# Minibinder design against an Oceanospirillaceae HIT family protein

The target was a HIT family protein from Oceanospirillaceae.

Target sequence: MSCIFCQINQEQIPSHTIYQDDHCRAIVDKFPLSPGHVIVLSKTHQGSVDDLPETELTAMWSAARRISKAMKAADNSVKDVHFLINDGPAANQHVPHVHLHVIPRYGWDLGMLPVRFMTRFVNPLNHWGRSKESAQWAESLSTQL

Starting binder sequence: DLYEAFFIIGNFVSEFLQHNEYDDELVEDSMSFVVDGIRYDVHIAKVKRKVEVTLVTLGLTFIFKFEVEDDSN

This is the structural model for those sequences.
């Protein structure tokens, strides 16, 4: 079965990997909701948390906690972190492979996040998925892990 | 609130693009949700690198067009 996250786990397509073990792989999200957004992929191809081996779920959350600490260490503008799993199509899961979002929050200066998200689309350059920024975050986070 | 609504929209768009990054044909999807009693209807369509997101809320229609950046590093 070929899915985008399996291809990343198998190193068949490029990623900005910051951490991996036998159970999970963490990469900088190519389409970030905020600067430094990371996703933690399960190594097993399962579409639902309900079907994921407990050891992988535990490893994914342990990695997410380490990454959250690394985000705050790498950039003191990071105040808090959102953790989110979209589990199932009704919960907005598009890639049918369990992944855990780790999304940095920048406090009141990010109360304008809707505006920053929207201006990304109306910017004269109109581009998303900037690989250079993701690579810079991957380097910064790897240093802290 | 408005932050929560755009967080949901952003997550939907990001997940859609991750799933369909390498598709050359037209792909599209829609979702609807309610935050603080306000309905949001979101549609996304992509052909190769060109993306169009349509948001209908509060009786208004917003259209956002952008391109997915080429992975060229």
């Amino acid at each position: 079965m070929s899915c985008i996250f399996c291809q990343i786990n198998q190193e068949q397509i490029p990623s900005h990997t910051i951490y991996q073990d036998d159970h999970c792989r963490a990469i900088v999200d190519k389409f970030p909701l905020s600067p430094g957004h990371v996703i933690v992929l399960s190594k097993t191809h399962q579409g639902s948390v309900d079907d994921l081996p407990e050891t992988e779920l535990t490893a994914m959350w342990s990695a997410a906690r380490r990454i959250s600490k690394a985000m705050k260490a790498a950039d003191n503008s990071v105040k808090d972190v959102h953790f989110l799993i979209n589990d199932g199509p009704a919960a907005n899961q598009h890639v049918p492979h369990v992944h855990l979002h780790v999304i940095p929050r920048y406090g009141w200066d990010l109360g304008m996040l809707p505006v920053r998200f929207m201006t990304r689309f109306v910017n004269p350059l109109n581009h998303w998925g900037r690989s250079k920024e993701s690579a810079q975050w991957a380097e910064s986070l790897s240093t802290q892990l | 609130d408005l932050y929560e609504a755009f967080f949901i929209i952003g997550n939907f768009v990001s997940e859609f693009l991750q799933h369909n990054e390498y598709d050359d044909e037209l792909v599209e999807d829609s979702m609807s949700f309610v935050v603080d009693g306000i309905r949001y209807d979101v549609h996304i369509a992509k052909v190769k690198r060109k993306v169009e997101v349509t948001l209908v809320t509060l009786g208004l229609t917003f259209i956002f067009k952008f391109e997915v950046e080429d992975d060229s590093n």

All structures and outcomes here were computed, and none was tested experimentally.

## The fourth strand and the first helix

The first mutant carried K65->E in the binder's fourth strand, where the lysine only grazed target F121. The replacement was predicted to leave the binder's hold unchanged from the baseline, meaning the best design so far, here the starting one. Glutamate also just grazed F121, so charge probably mattered little at this fringe position. The replacement was not kept.

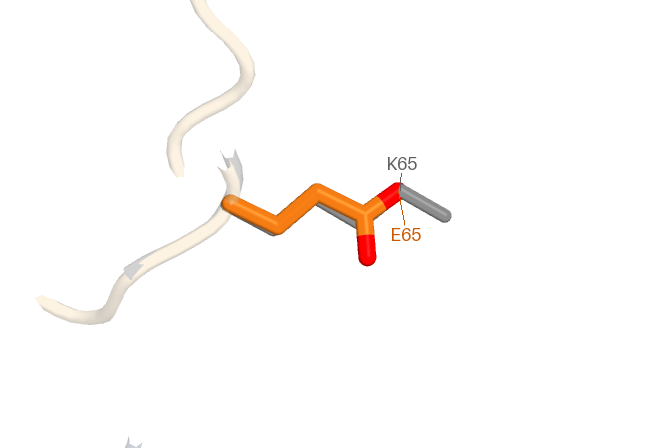
Binder K65->E, with no target residue near enough to draw; close-ups show the old side chain in gray, the new one in orange and target residues in blue. Throughout, dashed lines are the polar contacts of just the one model drawn; the text follows the consensus of the predictions, so the two can differ.

The next mutant combined F7->Y and F16->M in the binder's first helix. F7 had nestled among target L33, H82, L84 and I103, while F16 lay against target H94. The pair was predicted to make a worse binder than the baseline and was dropped. The mutant could not be placed reliably on the target, so its contacts were unknown. A tyrosine hydroxyl may have been costly in the mostly hydrophobic pocket, but losing the ring at position 16 could also have been responsible.

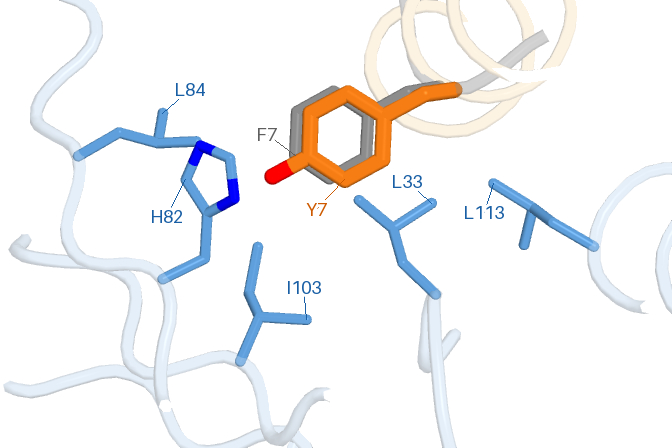
Binder F7->Y with target L33, H82, L84, I103 and L113.

L17->K in the helix was paired with E67->Y in the fourth strand. L17 had rested on target F31 and W128, and E67 had shared a backbone hydrogen bond with W128. This mutant was expected to lose affinity, and the baseline stood. Its position on the target was uncertain. A charged lysine seemed a poor match for the aromatic rings, although its effect could not be separated from that of the tyrosine.

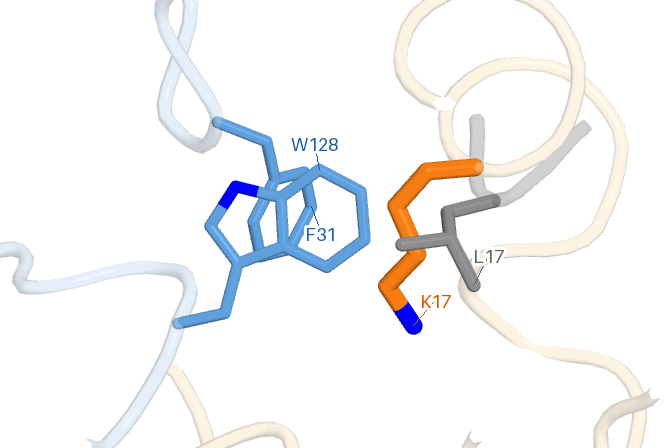
Binder L17->K with target F31 and W128.

E15->T replaced a helix glutamate that hydrogen-bonded to target N86, H99 and H101 and to the backbone of H94, while also lying against H94 and H99. With this replacement the modelled complex weakened, and E15 stayed. No dependable bound arrangement emerged. Threonine is short and uncharged, so it probably could not reach into this polar cluster or stand in for a carboxylate accepting bonds from several directions.

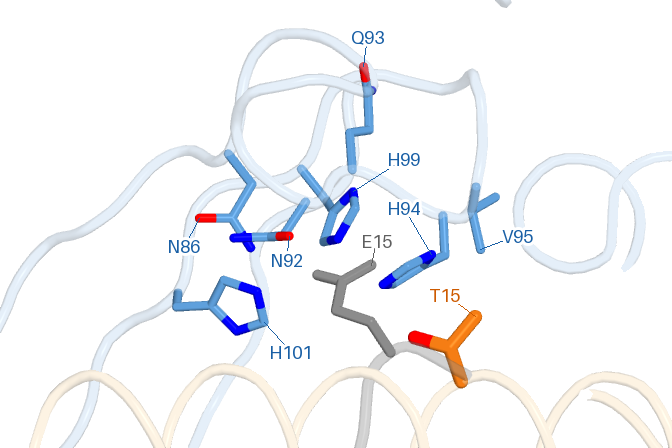
Binder E15->T with target N86, H94, H99, H101 and their neighbours.

## The helix and the patch around target F31

F7->Y was next combined with Q18->E. Binder F7 occupied the pocket of target L33, H82, L84 and I103, and Q18, further along the helix, touched target F5 and F31 and hydrogen-bonded to target D29. Versus the baseline, this mutant was predicted to be the weaker binder and was set aside. How it would sit on the target remained unclear. Glutamate could have been repelled by target D29, but F7->Y had now featured in both this loss and an earlier one, so neither replacement could be singled out.

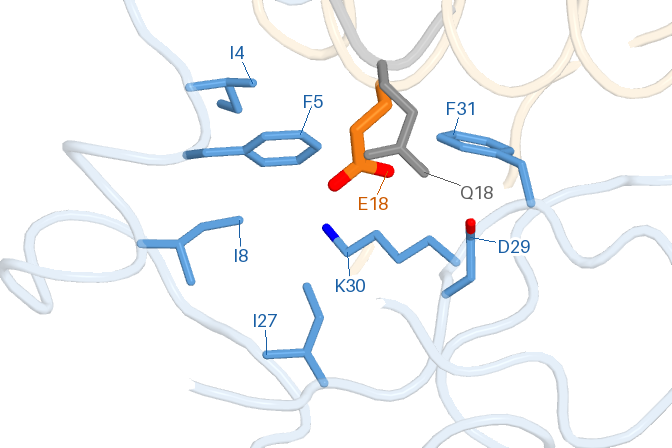
Binder Q18->E with target F5, D29, K30, F31 and nearby residues.

Q18->W changed the same glutamine alone, the one that met target F5, F31 and D29. The prediction was that it left the binder binding more tightly, and it became the baseline. Tryptophan kept a hydrogen bond to target D29 and spread across target I4, F5, I8, I27, D29, K30, F31 and I39. The indole probably filled a hydrophobic hollow that glutamine had left partly empty, while its NH still served the aspartate. Elsewhere, binder E21 gained contact with target I4 and stopped packing against K30, and binder S14 and H19 drew away from target W128 and V95, respectively.

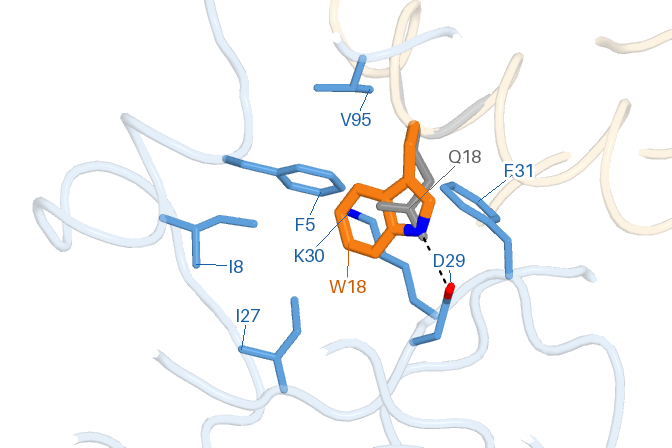
Binder Q18->W with target F5, I8, I27, D29, K30, F31 and V95.

E21->Q lay in the loop after the helix, where the glutamate touched target I4 and formed a salt bridge with target K30. It was predicted to tighten the binder's hold and was carried forward alongside W18. Glutamine hydrogen-bonded to K30 and leaned on target F31, while binder H19 lost its bond to the backbone of target H94. A neutral amide may have been easier to bury beside the aromatic ring, and an exposed salt bridge is often worth little because water competes for both charges.

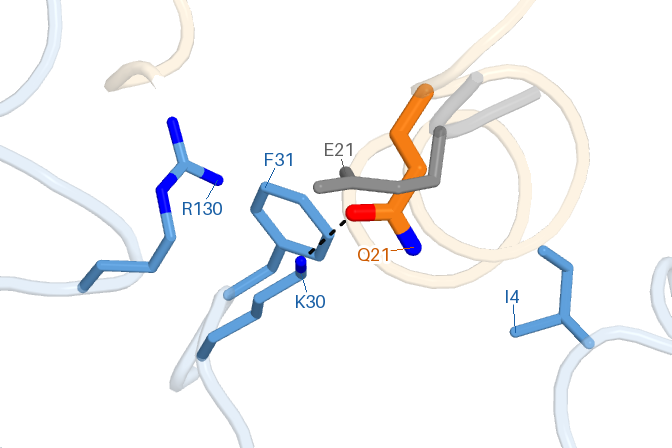
Binder E21->Q with target I4, K30, F31 and R130.

L17->F altered the helix leucine that bridged target F31 and W128. This mutant was computed to be a worse binder than the baseline, so leucine remained. Phenylalanine touched only F31. Binder N11 also lost its backbone bond to target N92, and binder V68 and E69 no longer packed against target F31 and R130, respectively. These scattered losses suggested that the rigid ring fitted poorly and nudged other parts of the binder out of place.

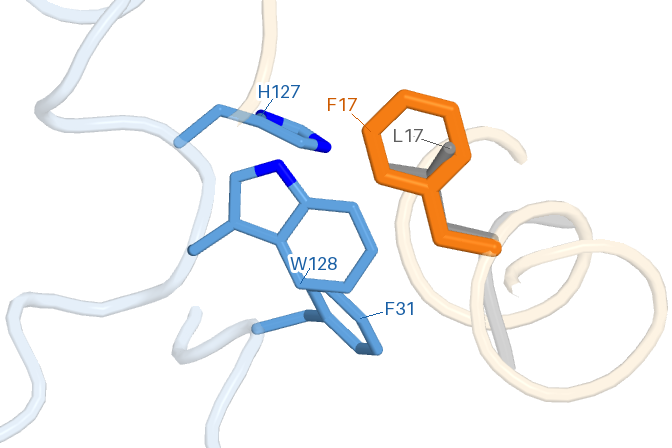
Binder L17->F with target F31, H127 and W128.

S14->N in the helix came together with E69->Y in the binder's closing loop. S14 had touched target F31 and hydrogen-bonded to its backbone. E69 had lain against target H127 and R130 and bonded to the backbones of R130 and S131. The mutant was expected to gain affinity, and both replacements joined the baseline.

Asparagine kept the F31 backbone bond, added a bond to target D29 and reached target L33. Tyrosine rested against target H127 and hydrogen-bonded to it, while its backbone paired with that of target W128. Binder E15 also gained packing with target N86, and binder V13 lost touch with target F121. The amide's longer reach or the ring's fit against histidine could each have helped, but neither replacement was tried alone.

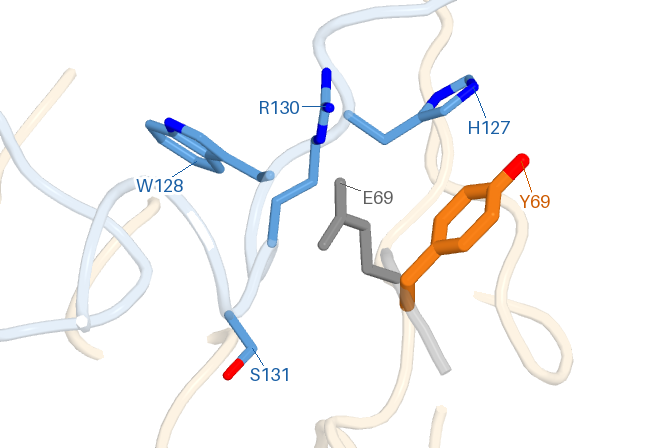
Binder E69->Y with target H127, W128, R130 and S131.

L17->M again replaced the leucine between target F31 and W128. The modelled complex stayed about as strong as before, and the replacement was not adopted. Methionine touched only F31, and binder H19 lost contact with target V95. Since phenylalanine had also let go of W128, that loss alone was unlikely to explain its poorer result. A flexible hydrophobic chain probably adapted to the space better than a ring.

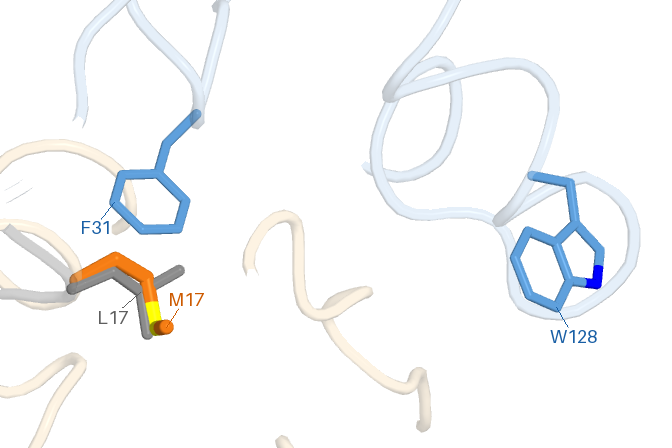
Binder L17->M with target F31 and W128.

## The fourth strand and target F121

F64->L shrank a fourth-strand residue that lay across target F117, M118 and F121. Versus the baseline, the mutant was predicted to be an equally good binder, and F64 was retained. Leucine met target M118 and V122 instead. In the helix, binder L2 lost contact with target P114, and binder F6 with target L113 and F117. This greasy surface apparently accepted more than one packing arrangement and did not require a ring at position 64.

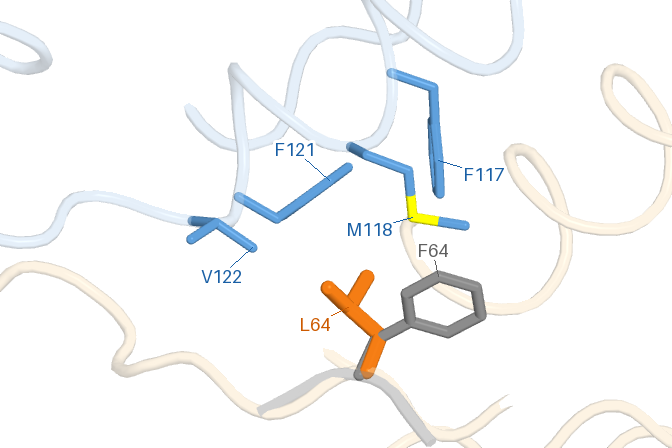
Binder F64->L with target F117, M118, F121 and V122.

R49->N was combined with K65->E. Binder R49 sat in a loop with no lasting target contact, and K65 only brushed target F121. By prediction, the pair left the binder binding just as tightly, and neither was kept. N49 stayed clear of the target and E65 still brushed F121. Both positions were probably too peripheral for the loss of positive charge to register.

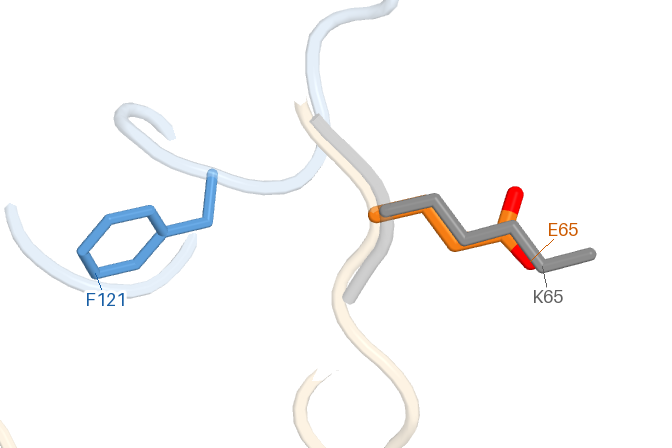
Binder K65->E with target F121.

## Helix side chains and the binder's rim

W18->I replaced the helix tryptophan that covered target F5, I8, I27, K30, F31 and I39 and both touched and hydrogen-bonded to target D29. It was predicted to loosen the binder's hold, so W18 stayed. Isoleucine reached only F5. Binder D71 gained a salt bridge with target K30, and binder F6 lost contact with target L113. Hydrophobicity alone seemed insufficient, as isoleucine lacked both the breadth of the indole and its hydrogen-bond donor.

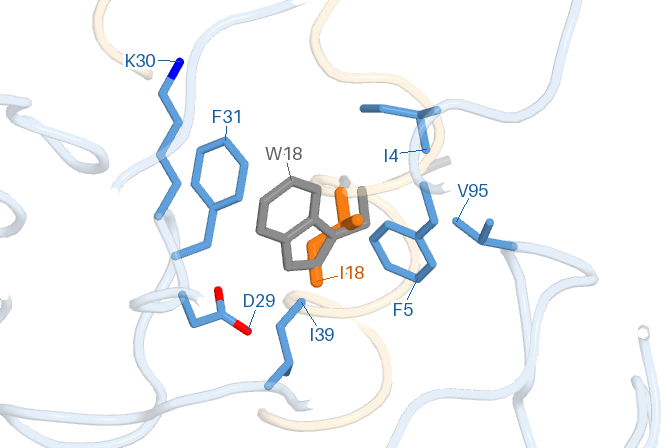
Binder W18->I with target F5, D29, K30, F31, I39 and nearby residues.

H19->K was paired with F62->Y. H19, at the end of the helix, lay against target H94 and V95, whereas F62 in the fourth strand had no persistent target contact. The mutant was computed to be as good a binder as the baseline and was not carried forward. Lysine met the same target residues, probably using its hydrocarbon stem in place of the ring, and Y62 remained out of contact.

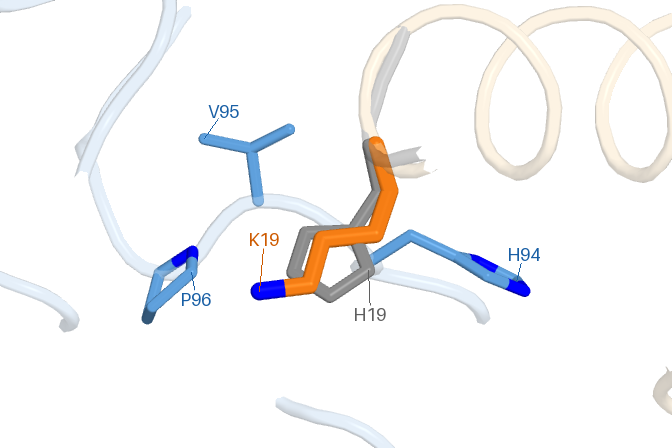
Binder H19->K with target H94, V95 and P96.

K65->N put a neutral amide in place of the strand lysine that skimmed target F121. The mutant was expected to keep the baseline's affinity, and lysine stayed. Asparagine made the same glancing contact. With positive, negative and neutral side chains all performing alike, position 65 appeared to contribute little to the interface.

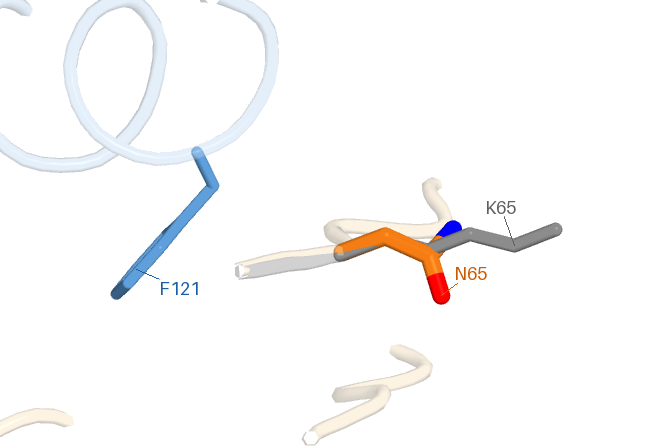
Binder K65->N with target F121.

N11->F replaced a helix asparagine that hydrogen-bonded to target N86 and N92, with its backbone also bonding to N92. With this replacement the modelled complex weakened greatly, and the mutant was discarded. Phenylalanine lost those bonds and lay against target L33, L84, H101 and I103, partly the same pocket that held binder F7. Binder F6, E15 and F16 lost packing with target L113, N86 and H94, respectively, although binder Y3 gained a hydrogen bond to target R105 and binder D71 a salt bridge with target K30. The ring probably crowded the pocket and deprived the target's asparagines of a polar partner, costs that the new contacts did not repay.

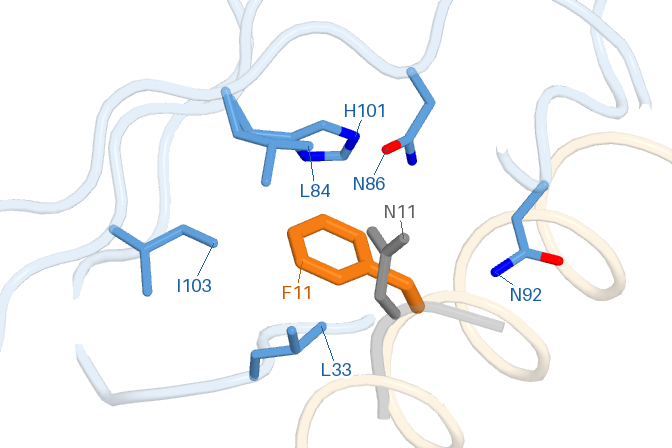
Binder N11->F with target L33, L84, N86, N92, H101 and I103.

Y69->W enlarged the loop tyrosine that touched and hydrogen-bonded to target H127 and paired through its backbone with target W128. Versus the baseline, this mutant was predicted to bind about equally well, and Y69 was retained. Tryptophan kept the backbone pairing and lost the bond to H127, but lay across target H127, G129 and R130. The broader contact may have offset the missing bond.

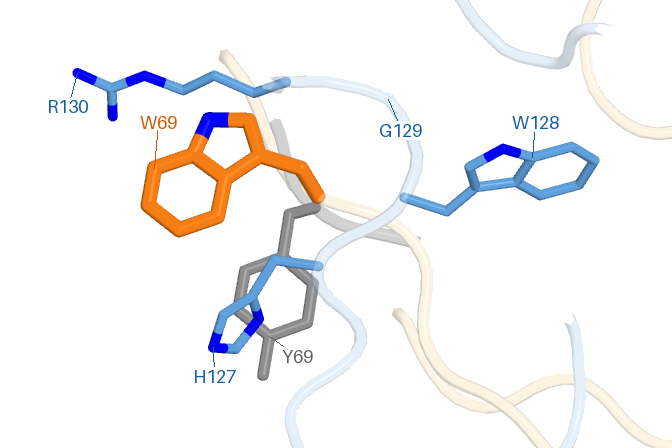
Binder Y69->W with target H127, W128, G129 and R130.

## The resulting design

The best design carried S14->N, Q18->W, E21->Q and E69->Y. It was predicted to bind far better than the starting design, and its interface was modelled with confidence.

Final binder sequence: DLYEAFFIIGNFVNEFLWHNQYDDELVEDSMSFVVDGIRYDVHIAKVKRKVEVTLVTLGLTFIFKFEVYDDSN

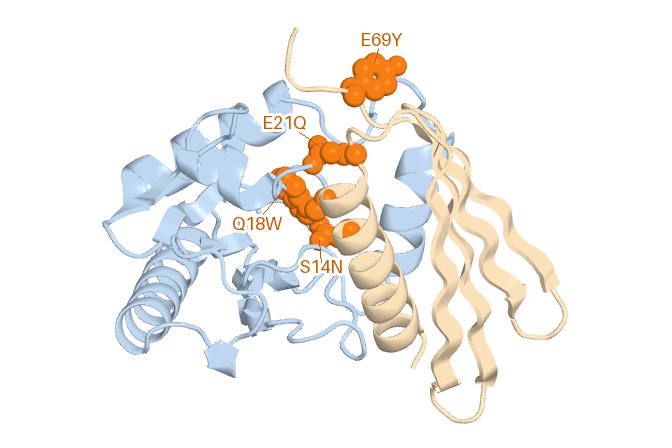
The whole final complex, with the target in pale blue, the binder in pale orange and the side chains changed from the start as orange spheres.

## What the target wanted from a binder

The predictions favored a helix that matched polar and hydrophobic sites closely. Binder N11 and E15 served the polar cluster of target N86, N92, H99 and H101, which seemed to need an amide at position 11 and a long carboxylate at 15. Position 18 did best with tryptophan, broad enough to cover the hollow around target F5, I27 and F31 while bonding to target D29. Position 21 favored neutral glutamine over glutamate, and position 17 a non-aromatic hydrophobe, either leucine or methionine.

Binder F7 filled the pocket around target L84 and I103, though it was never varied alone. N14 and Y69 were favored as a pair, and tryptophan served equally at 69. Position 64 accepted phenylalanine or leucine, while positions 19, 49, 62 and 65 tolerated the replacements tried.

The predictions argued most strongly against a bulky hydrophobe at binder position 11, and also against a short side chain at 15, a ring at 17 and a smaller aliphatic residue at 18. Tyrosine at 7, methionine at 16, lysine at 17, glutamate at 18 and tyrosine at 67 appeared only in disfavored pairs, so each remained a suspect whose individual effect was unknown.